# Shaping a minibinder interface against a Roadblock/LAMTOR2 domain

The target is a Roadblock/LAMTOR2 domain-containing protein from Euryarchaeota: MKEVIERLVKDSPIYLSILVDRKEGLPVLSSQEGEVDIEKVSAYFASAVDEIIKATQCCETGDTVEEVLVTTSNNYVILNPIGERFVLVSILERGENLGIASLMSKRCASKLLGRLEERW

The starting design is an 85-residue minibinder: NEEDEELEEDFKNLWRAFLIAFEAVKRLAAEGKIPPQTEYEIGLLAAYAAELFNEGRLESAKELIEDVLEEIEELEEFVEEKVNQ

Backbone model:
């Protein structure tokens, strides 16, 4: 699983990717291990994704969130829910190819879902 | 250097294979056997692999075009399985 995330960062415009356990708000895997406060980022985005999912259920019961895009002055953050328990958090700089990043993060999330289901 | 020349040659061979494989993907989309969005996404990934190659990121270019070819192969197998049912 870590190799899937590391290849995402190696082969795409994404510079940081984190697999987050949404129930615990904790990082499971990260493409980096040092510079960003991975634990705080994981906790905040897990909470935010859960609230977004709740909001969309209020709009239409049974609908699913496939992607959340956060655009900041310096970055894009892509959030891909993986099943009901996980989310893939991917970050790239503004000015990079967002279309490719979105496509590759979606593919990475699908690969991770398959790996996580195989472990159970 | 010699490693870079090998990677460049590998990518060029894989690219030629992609061009042939992509004609099959286009045909499947035109026949309605796969969504047009699937054809578009495969093309976009391959174009990005070519961009990586042109930037000198040879290992990443090779890895990505190999993944694209594998995806096309899996797509063709999936479509053939459904047709034979």

The site combines a charged stretch of the target (Arg7, Lys10 and Asp11) with a hydrophobic patch (Ile100, Leu103 and Met104) bordered by basic residues (Lys106, Arg107 and Lys111). Initially, binder helix 2 covers the patch, while helix 3 and the preceding loop supply mostly polar contacts.

All structures and effects described here come from computation, and none has been measured experimentally. Mutations always refer to the binder, and each mutant is built on and compared with the baseline, the best design so far.

## Helix 3 and the charged surface

The first mutant is E55N/L64I. Binder Glu55 has no lasting contact, and Leu64 only grazes target Met104. The modelled interface improves, and both mutations are kept. Ile64 rests against target Asp11 and Met104, while binder Tyr48 leaves target Pro13 to meet Met104 and hydrogen-bond to the Asp11 backbone. The β-branched isoleucine plausibly fits this junction better, although its effect is not separated from that of Asn55, which contacts nothing on the target.

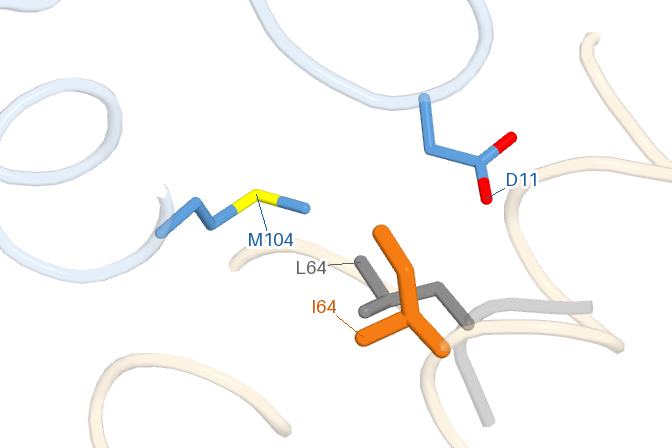
L64I beside target Asp11 and Met104, with the old side chain gray, the new one orange and target residues blue. Each close-up shows one of several predicted models, with close polar atoms joined by dashes; the text follows the consensus of the predictions, so the two can differ.

E41D/E63S shortens two glutamates. Glu41 touches target Leu103 and pairs with Lys106; Glu63 pairs with target Lys10 but lies against the like-charged Asp11. The change is predicted to be tolerated, without gain, so the baseline stands. Asp41 retains only the Leu103 contact, and Ser63 hydrogen-bonds to target Arg7 and Asp11. New bonds and reduced repulsion may offset the lost salt bridges.

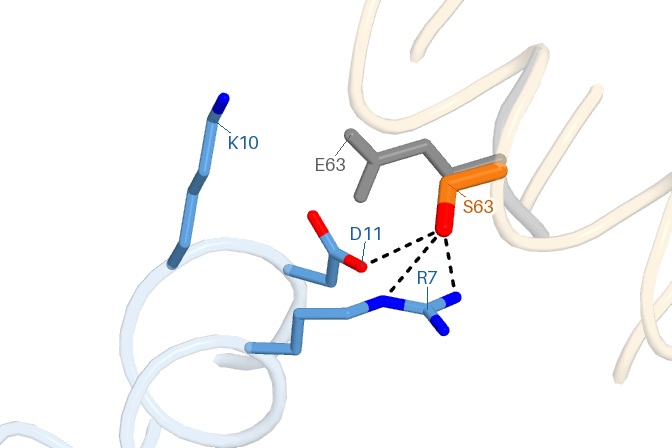
E63S with target Arg7, Lys10 and Asp11.

In D67Y/E71Q, neutral residues replace the acids that pair with target Lys111 and Arg107, respectively. This mutant is far less likely to bind, by the model. No reliable bound arrangement emerges, perhaps because this basic edge needs at least one of those charges.

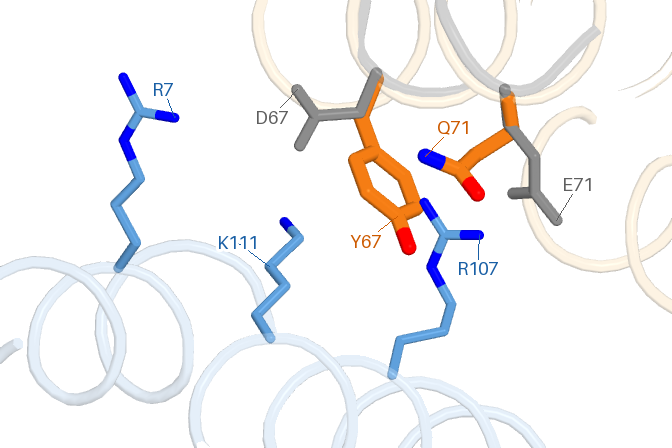
D67Y/E71Q overlaid on the baseline pose, with target Arg7, Arg107 and Lys111.

Y40I/E59D/E63S/E71Q alters the non-contacting Tyr40, the two glutamates paired with target Lys10, and the one paired with target Arg107. The combination is predicted to be advantageous and becomes the baseline. Asp59 bridges target Arg7 and Lys10, despite lying near Asp11, and Ser63 again bonds to target Arg7 and Asp11. Target Arg107 hydrogen-bonds to binder Gln71 and gains a salt bridge from Asp67. The polar network appears better matched, though no single mutation can be credited. Since Gln71 is acceptable here, D67Y looks the likelier cause of the preceding loss.

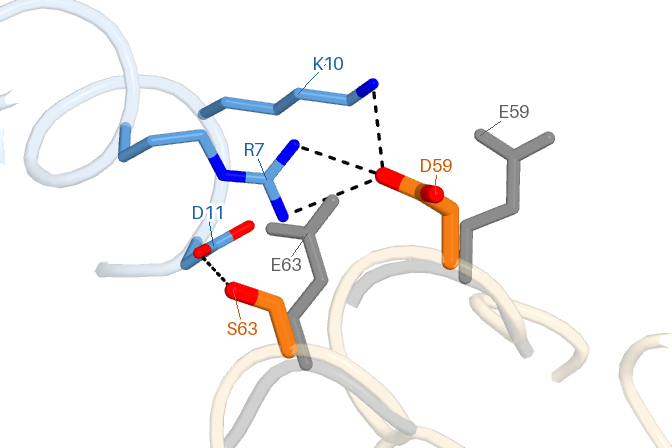
E63S and E59D facing target Arg7, Lys10 and Asp11.

D59W/S60L/S63Y/D67Q changes much of that network, including Ser60, which hydrogen-bonds to target Asp11 and the Lys10 backbone, and Asp67, now paired with target Arg107 and Lys111. The modelled interface deteriorates sharply. The binder cannot be placed with confidence, probably because bulky side chains crowd a close polar contact while salt bridges disappear.

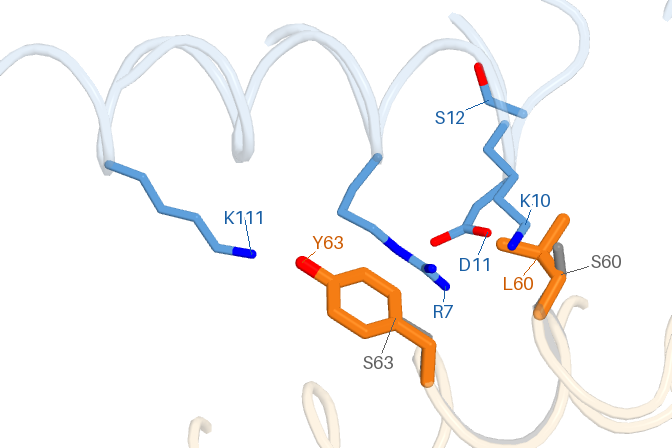
S63Y and S60L superimposed on the baseline pose, with target Arg7, Lys10, Asp11, Ser12 and Lys111.

D59E/S60D lengthens the acid bridging target Arg7 and Lys10 and puts a charge in place of the serine bonded to target Asp11. The result is a much poorer predicted binder, with no dependable placement. Repulsion between binder Asp60 and target Asp11 is a reasonable explanation, but Glu59 may contribute.

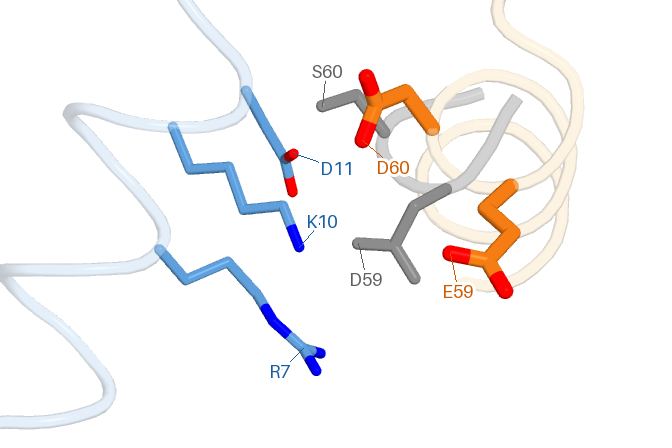
S60D and D59E near target Arg7, Lys10 and Asp11.

## The hydrophobic patch and the periphery

Y48H/D59Y/S63K replaces Tyr48, which lies against target Ile100 and Met104 and bonds to the Asp11 backbone, along with two partners of target Arg7. It is predicted to be severely damaging. His48 keeps the backbone bond and the Ile100 contact but loses Met104. Tyr59 leans on target Arg7 without a salt bridge, and Lys63 scarcely reaches target Arg7 or Asp11. Packing and polar complementarity seem to suffer together.

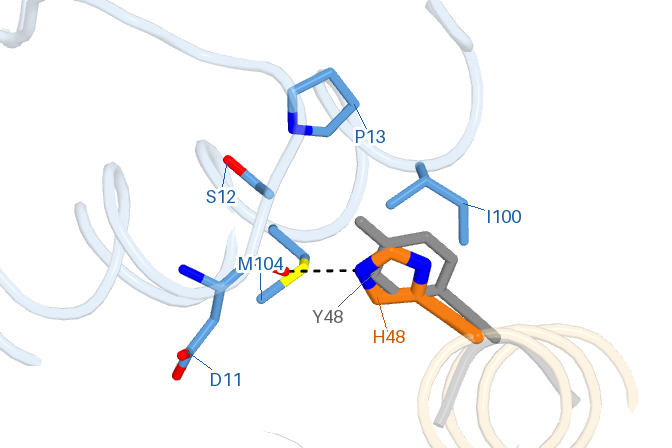
Y48H among target Asp11, Ser12, Pro13, Ile100 and Met104.

L45Q/Y48T/D59S/D67E changes Leu45, seated on target Leu103, Met104 and Arg107, together with binder Tyr48 and the salt-bridging Asp59 and Asp67. By the model, binding becomes far less likely. No credible complex forms, as might be expected when polar residues replace the main cover of a hydrophobic patch, although the altered acids could also matter.

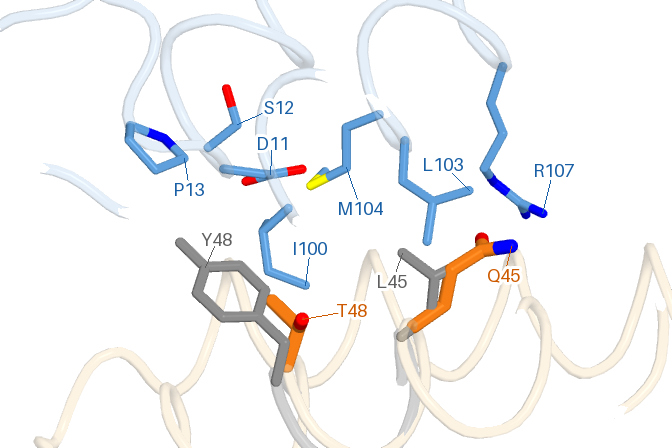
Y48T and L45Q laid onto the baseline pose, with target Asp11, Ser12, Pro13, Ile100, Leu103, Met104 and Arg107.

N1S/E8M concerns the binder's amino terminus and helix 1, where neither residue steadily touches the target. Predicted binding is essentially unchanged, and the baseline is retained. The replacements also make no stable contact, which probably explains the indifference.

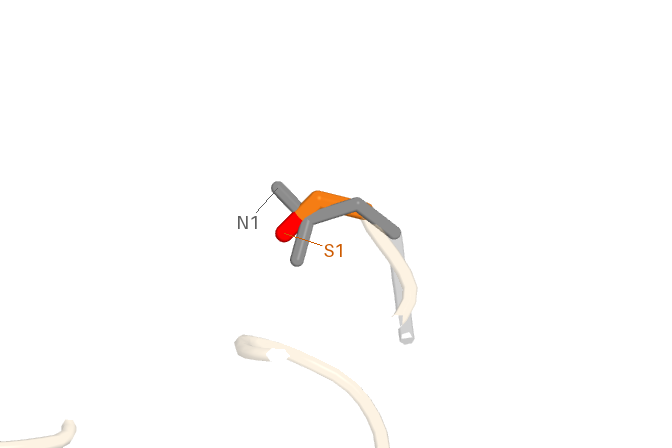
N1S, with no target residue near enough to draw.

K12R/L44K exchanges the non-contacting Lys12 and Leu44, which now only brushes target Ile100 and Leu103. The pair is predicted to boost binding and is carried forward. Neither new residue adds a contact, so the cause is unclear. Elsewhere, target Arg107 leaves binder Leu45, gives up its hydrogen bond to Gln71, settles against Asp67 and Gln71, and pairs with Glu70. The benefit may lie in this rearrangement.

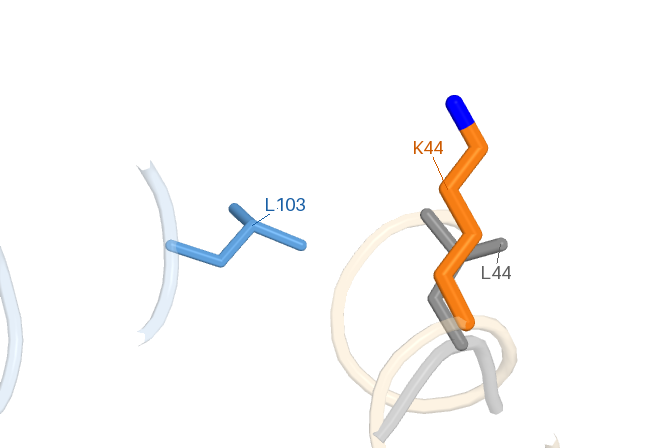
L44K next to target Leu103.

## The polar flanks

L45K/L52M/D67N/E74N affects Leu45 on target Leu103, Leu52 at the fringe of target Asp11, and two acids paired with target Arg107, one also with Lys111. The predicted damage is large, and no convincing pose remains. Adding a positive charge while removing two negative ones likely disfavors this basic surface, and hydrophobic packing may be lost too.

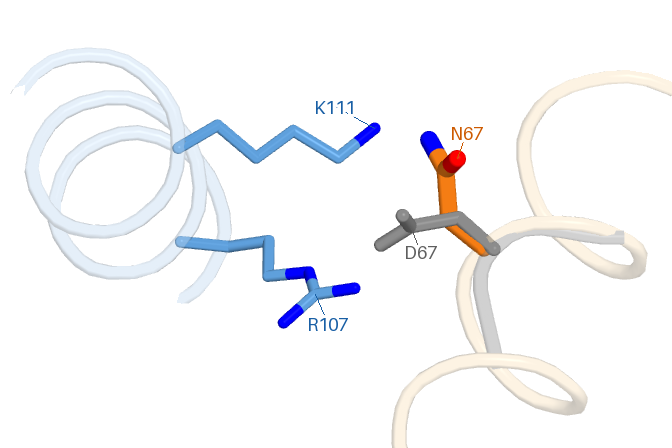
D67N overlaid on the baseline pose, with target Arg107 and Lys111.

D59E/S60T adds one carbon each to the acid bridging target Arg7 and Lys10 and the serine bonded to target Asp11. These mutations are predicted to diminish binding greatly. Glu59 merely skims target Lys10, and Thr60 touches Asp11 without bonding to it. Binder Tyr48 and Arg57 lose their bonds to the target backbone, and Tyr48 also leaves target Met104. The spread of these losses suggests that the region requires exact spacing.

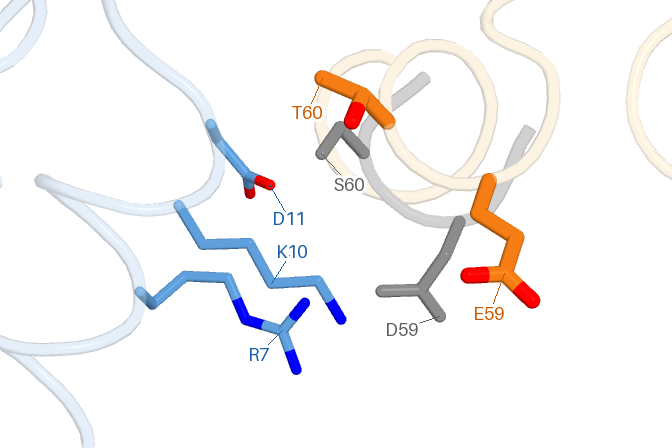
S60T and D59E opposite target Arg7, Lys10 and Asp11.

## Around target Leu103 and Met104

R16A/E39A/E41D trims two non-contacting side chains and shortens Glu41, the partner of target Leu103 and Lys106. This mutant is a better predicted binder and becomes the baseline. Asp41 stays on Leu103 but loses the salt bridge, and neither alanine engages the target. The contacts do not explain the gain.

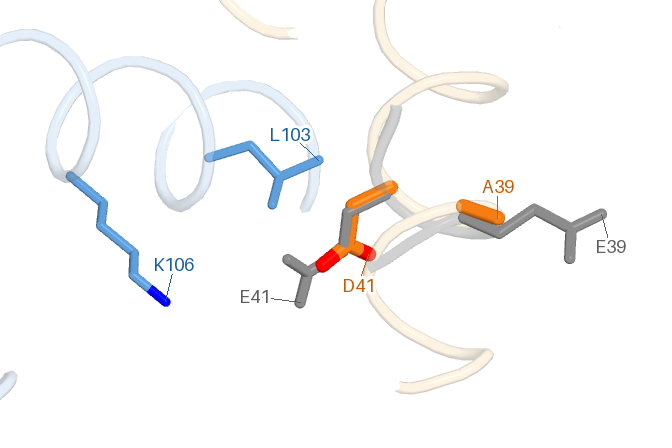
E41D and E39A with target Leu103 and Lys106.

D41G/I64T removes that side chain from target Leu103 and puts a hydroxyl where Ile64 meets target Asp11 and Met104. The modelled interface deteriorates markedly. Both new residues make only glancing contact, although binder Leu45 gains target Met104. Lost packing is a likely cause, and glycine may also destabilize helix 2.

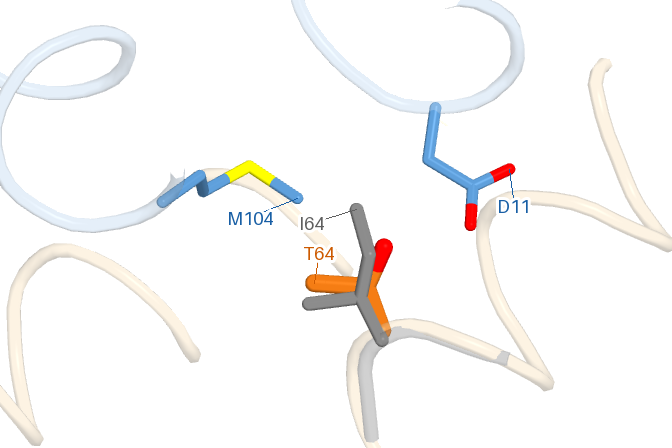
I64T beside target Asp11 and Met104.

R57H/I64A/Q71N shortens Arg57, bonded to the backbone of target Lys10; Ile64, against target Asp11 and Met104; and Gln71, against target Arg107. The model finds binding much less likely and settles on no clear pose. The shorter residues may fail to span the interface, with Ala64 repeating the loss of bulk seen with threonine.

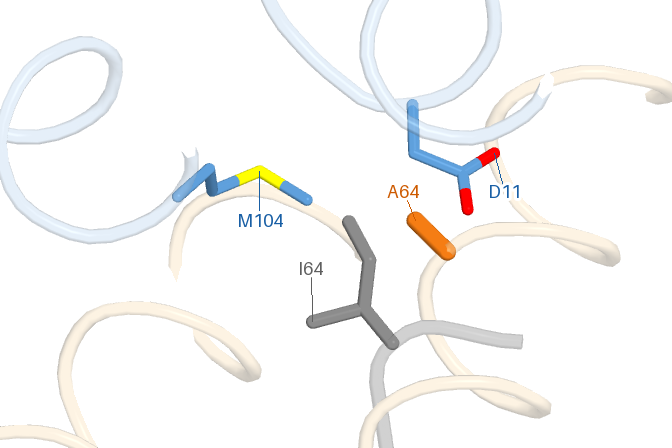
I64A superimposed on the baseline pose, with target Asp11 and Met104.

L45Y/D67Y/E74I replaces the leucine on target Leu103 and two acidic partners of target Arg107. It is predicted to be highly damaging, leaving the binder's position uncertain. As with the earlier Tyr67 mutant, added bulk seems a poor substitute for charge pairing, though Tyr45 could also interfere.

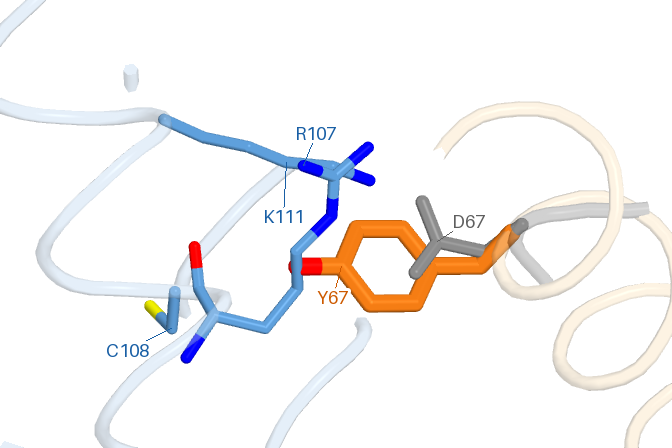
D67Y laid onto the baseline pose, with target Arg107, Cys108 and Lys111.

K44L/L45F restores leucine where Lys44 grazes target Ile100 and Leu103, and enlarges Leu45, which rests on target Leu103. Predicted binding diminishes steeply. Yet Leu44 now contacts Leu103, and Phe45 reaches both target Leu103 and Met104. These contacts do not account for the loss; the ring may fit awkwardly, or the reversion may undo an earlier benefit.

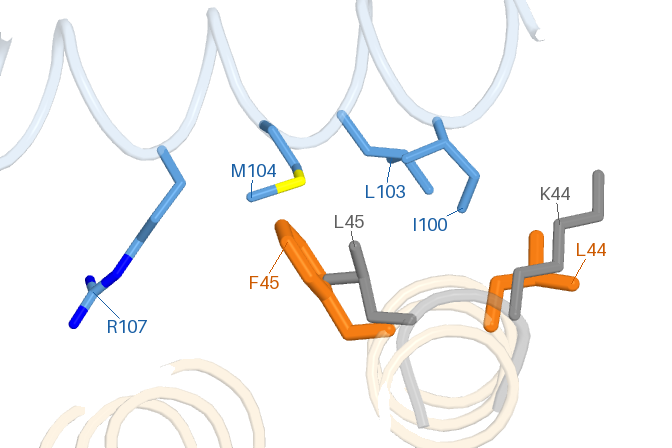
L45F and K44L against target Ile100, Leu103, Met104 and Arg107.

## The interface as a whole

The best design carries K12R/R16A/E39A/Y40I/E41D/L44K/E55N/E59D/E63S/L64I/E71Q. It is a far better predicted binder than the start, with a confidently modelled interface.

Its sequence is: NEEDEELEEDFRNLWAAFLIAFEAVKRLAAEGKIPPQTAIDIGKLAAYAAELFNNGRLDSAKSIIEDVLEQIEELEEFVEEKVNQ

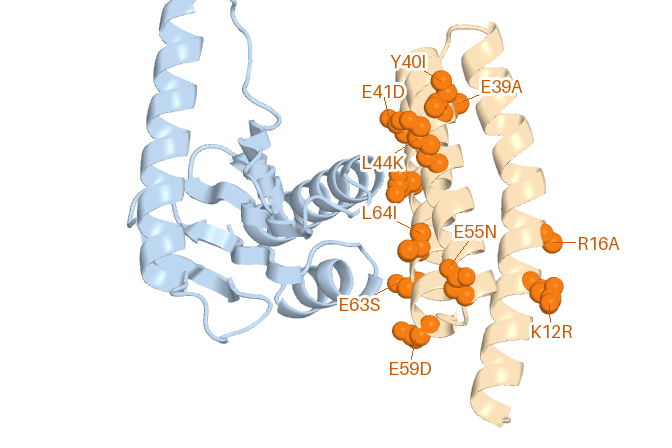
The final complex, with the target pale blue, the binder pale orange and side chains that differ from the start as orange spheres.

The predictions favor a closely fitted hydrophobic center: binder Leu45 and Asp41 on target Leu103, Ile64 on target Met104, and Tyr48 covering target Ile100 and Met104 while bonding to the Asp11 backbone. Facing target Arg7, Lys10 and Asp11, they favor the binder's short polar Asp59, Ser60 and Ser63, with Arg57 reaching the target backbone. Facing target Arg107 and Lys111, they favor acids at binder positions 67, 70 and 74, while neutral glutamine suffices at 71.

Because the mutations come in groups, these preferences remain inferences. Within that limit, the predictions argue against enlarging residues 59, 60 and 63, shrinking 48 or 64, placing polar or aromatic residues at 45, and stripping several acids from the binder surface opposite the target's basic edge.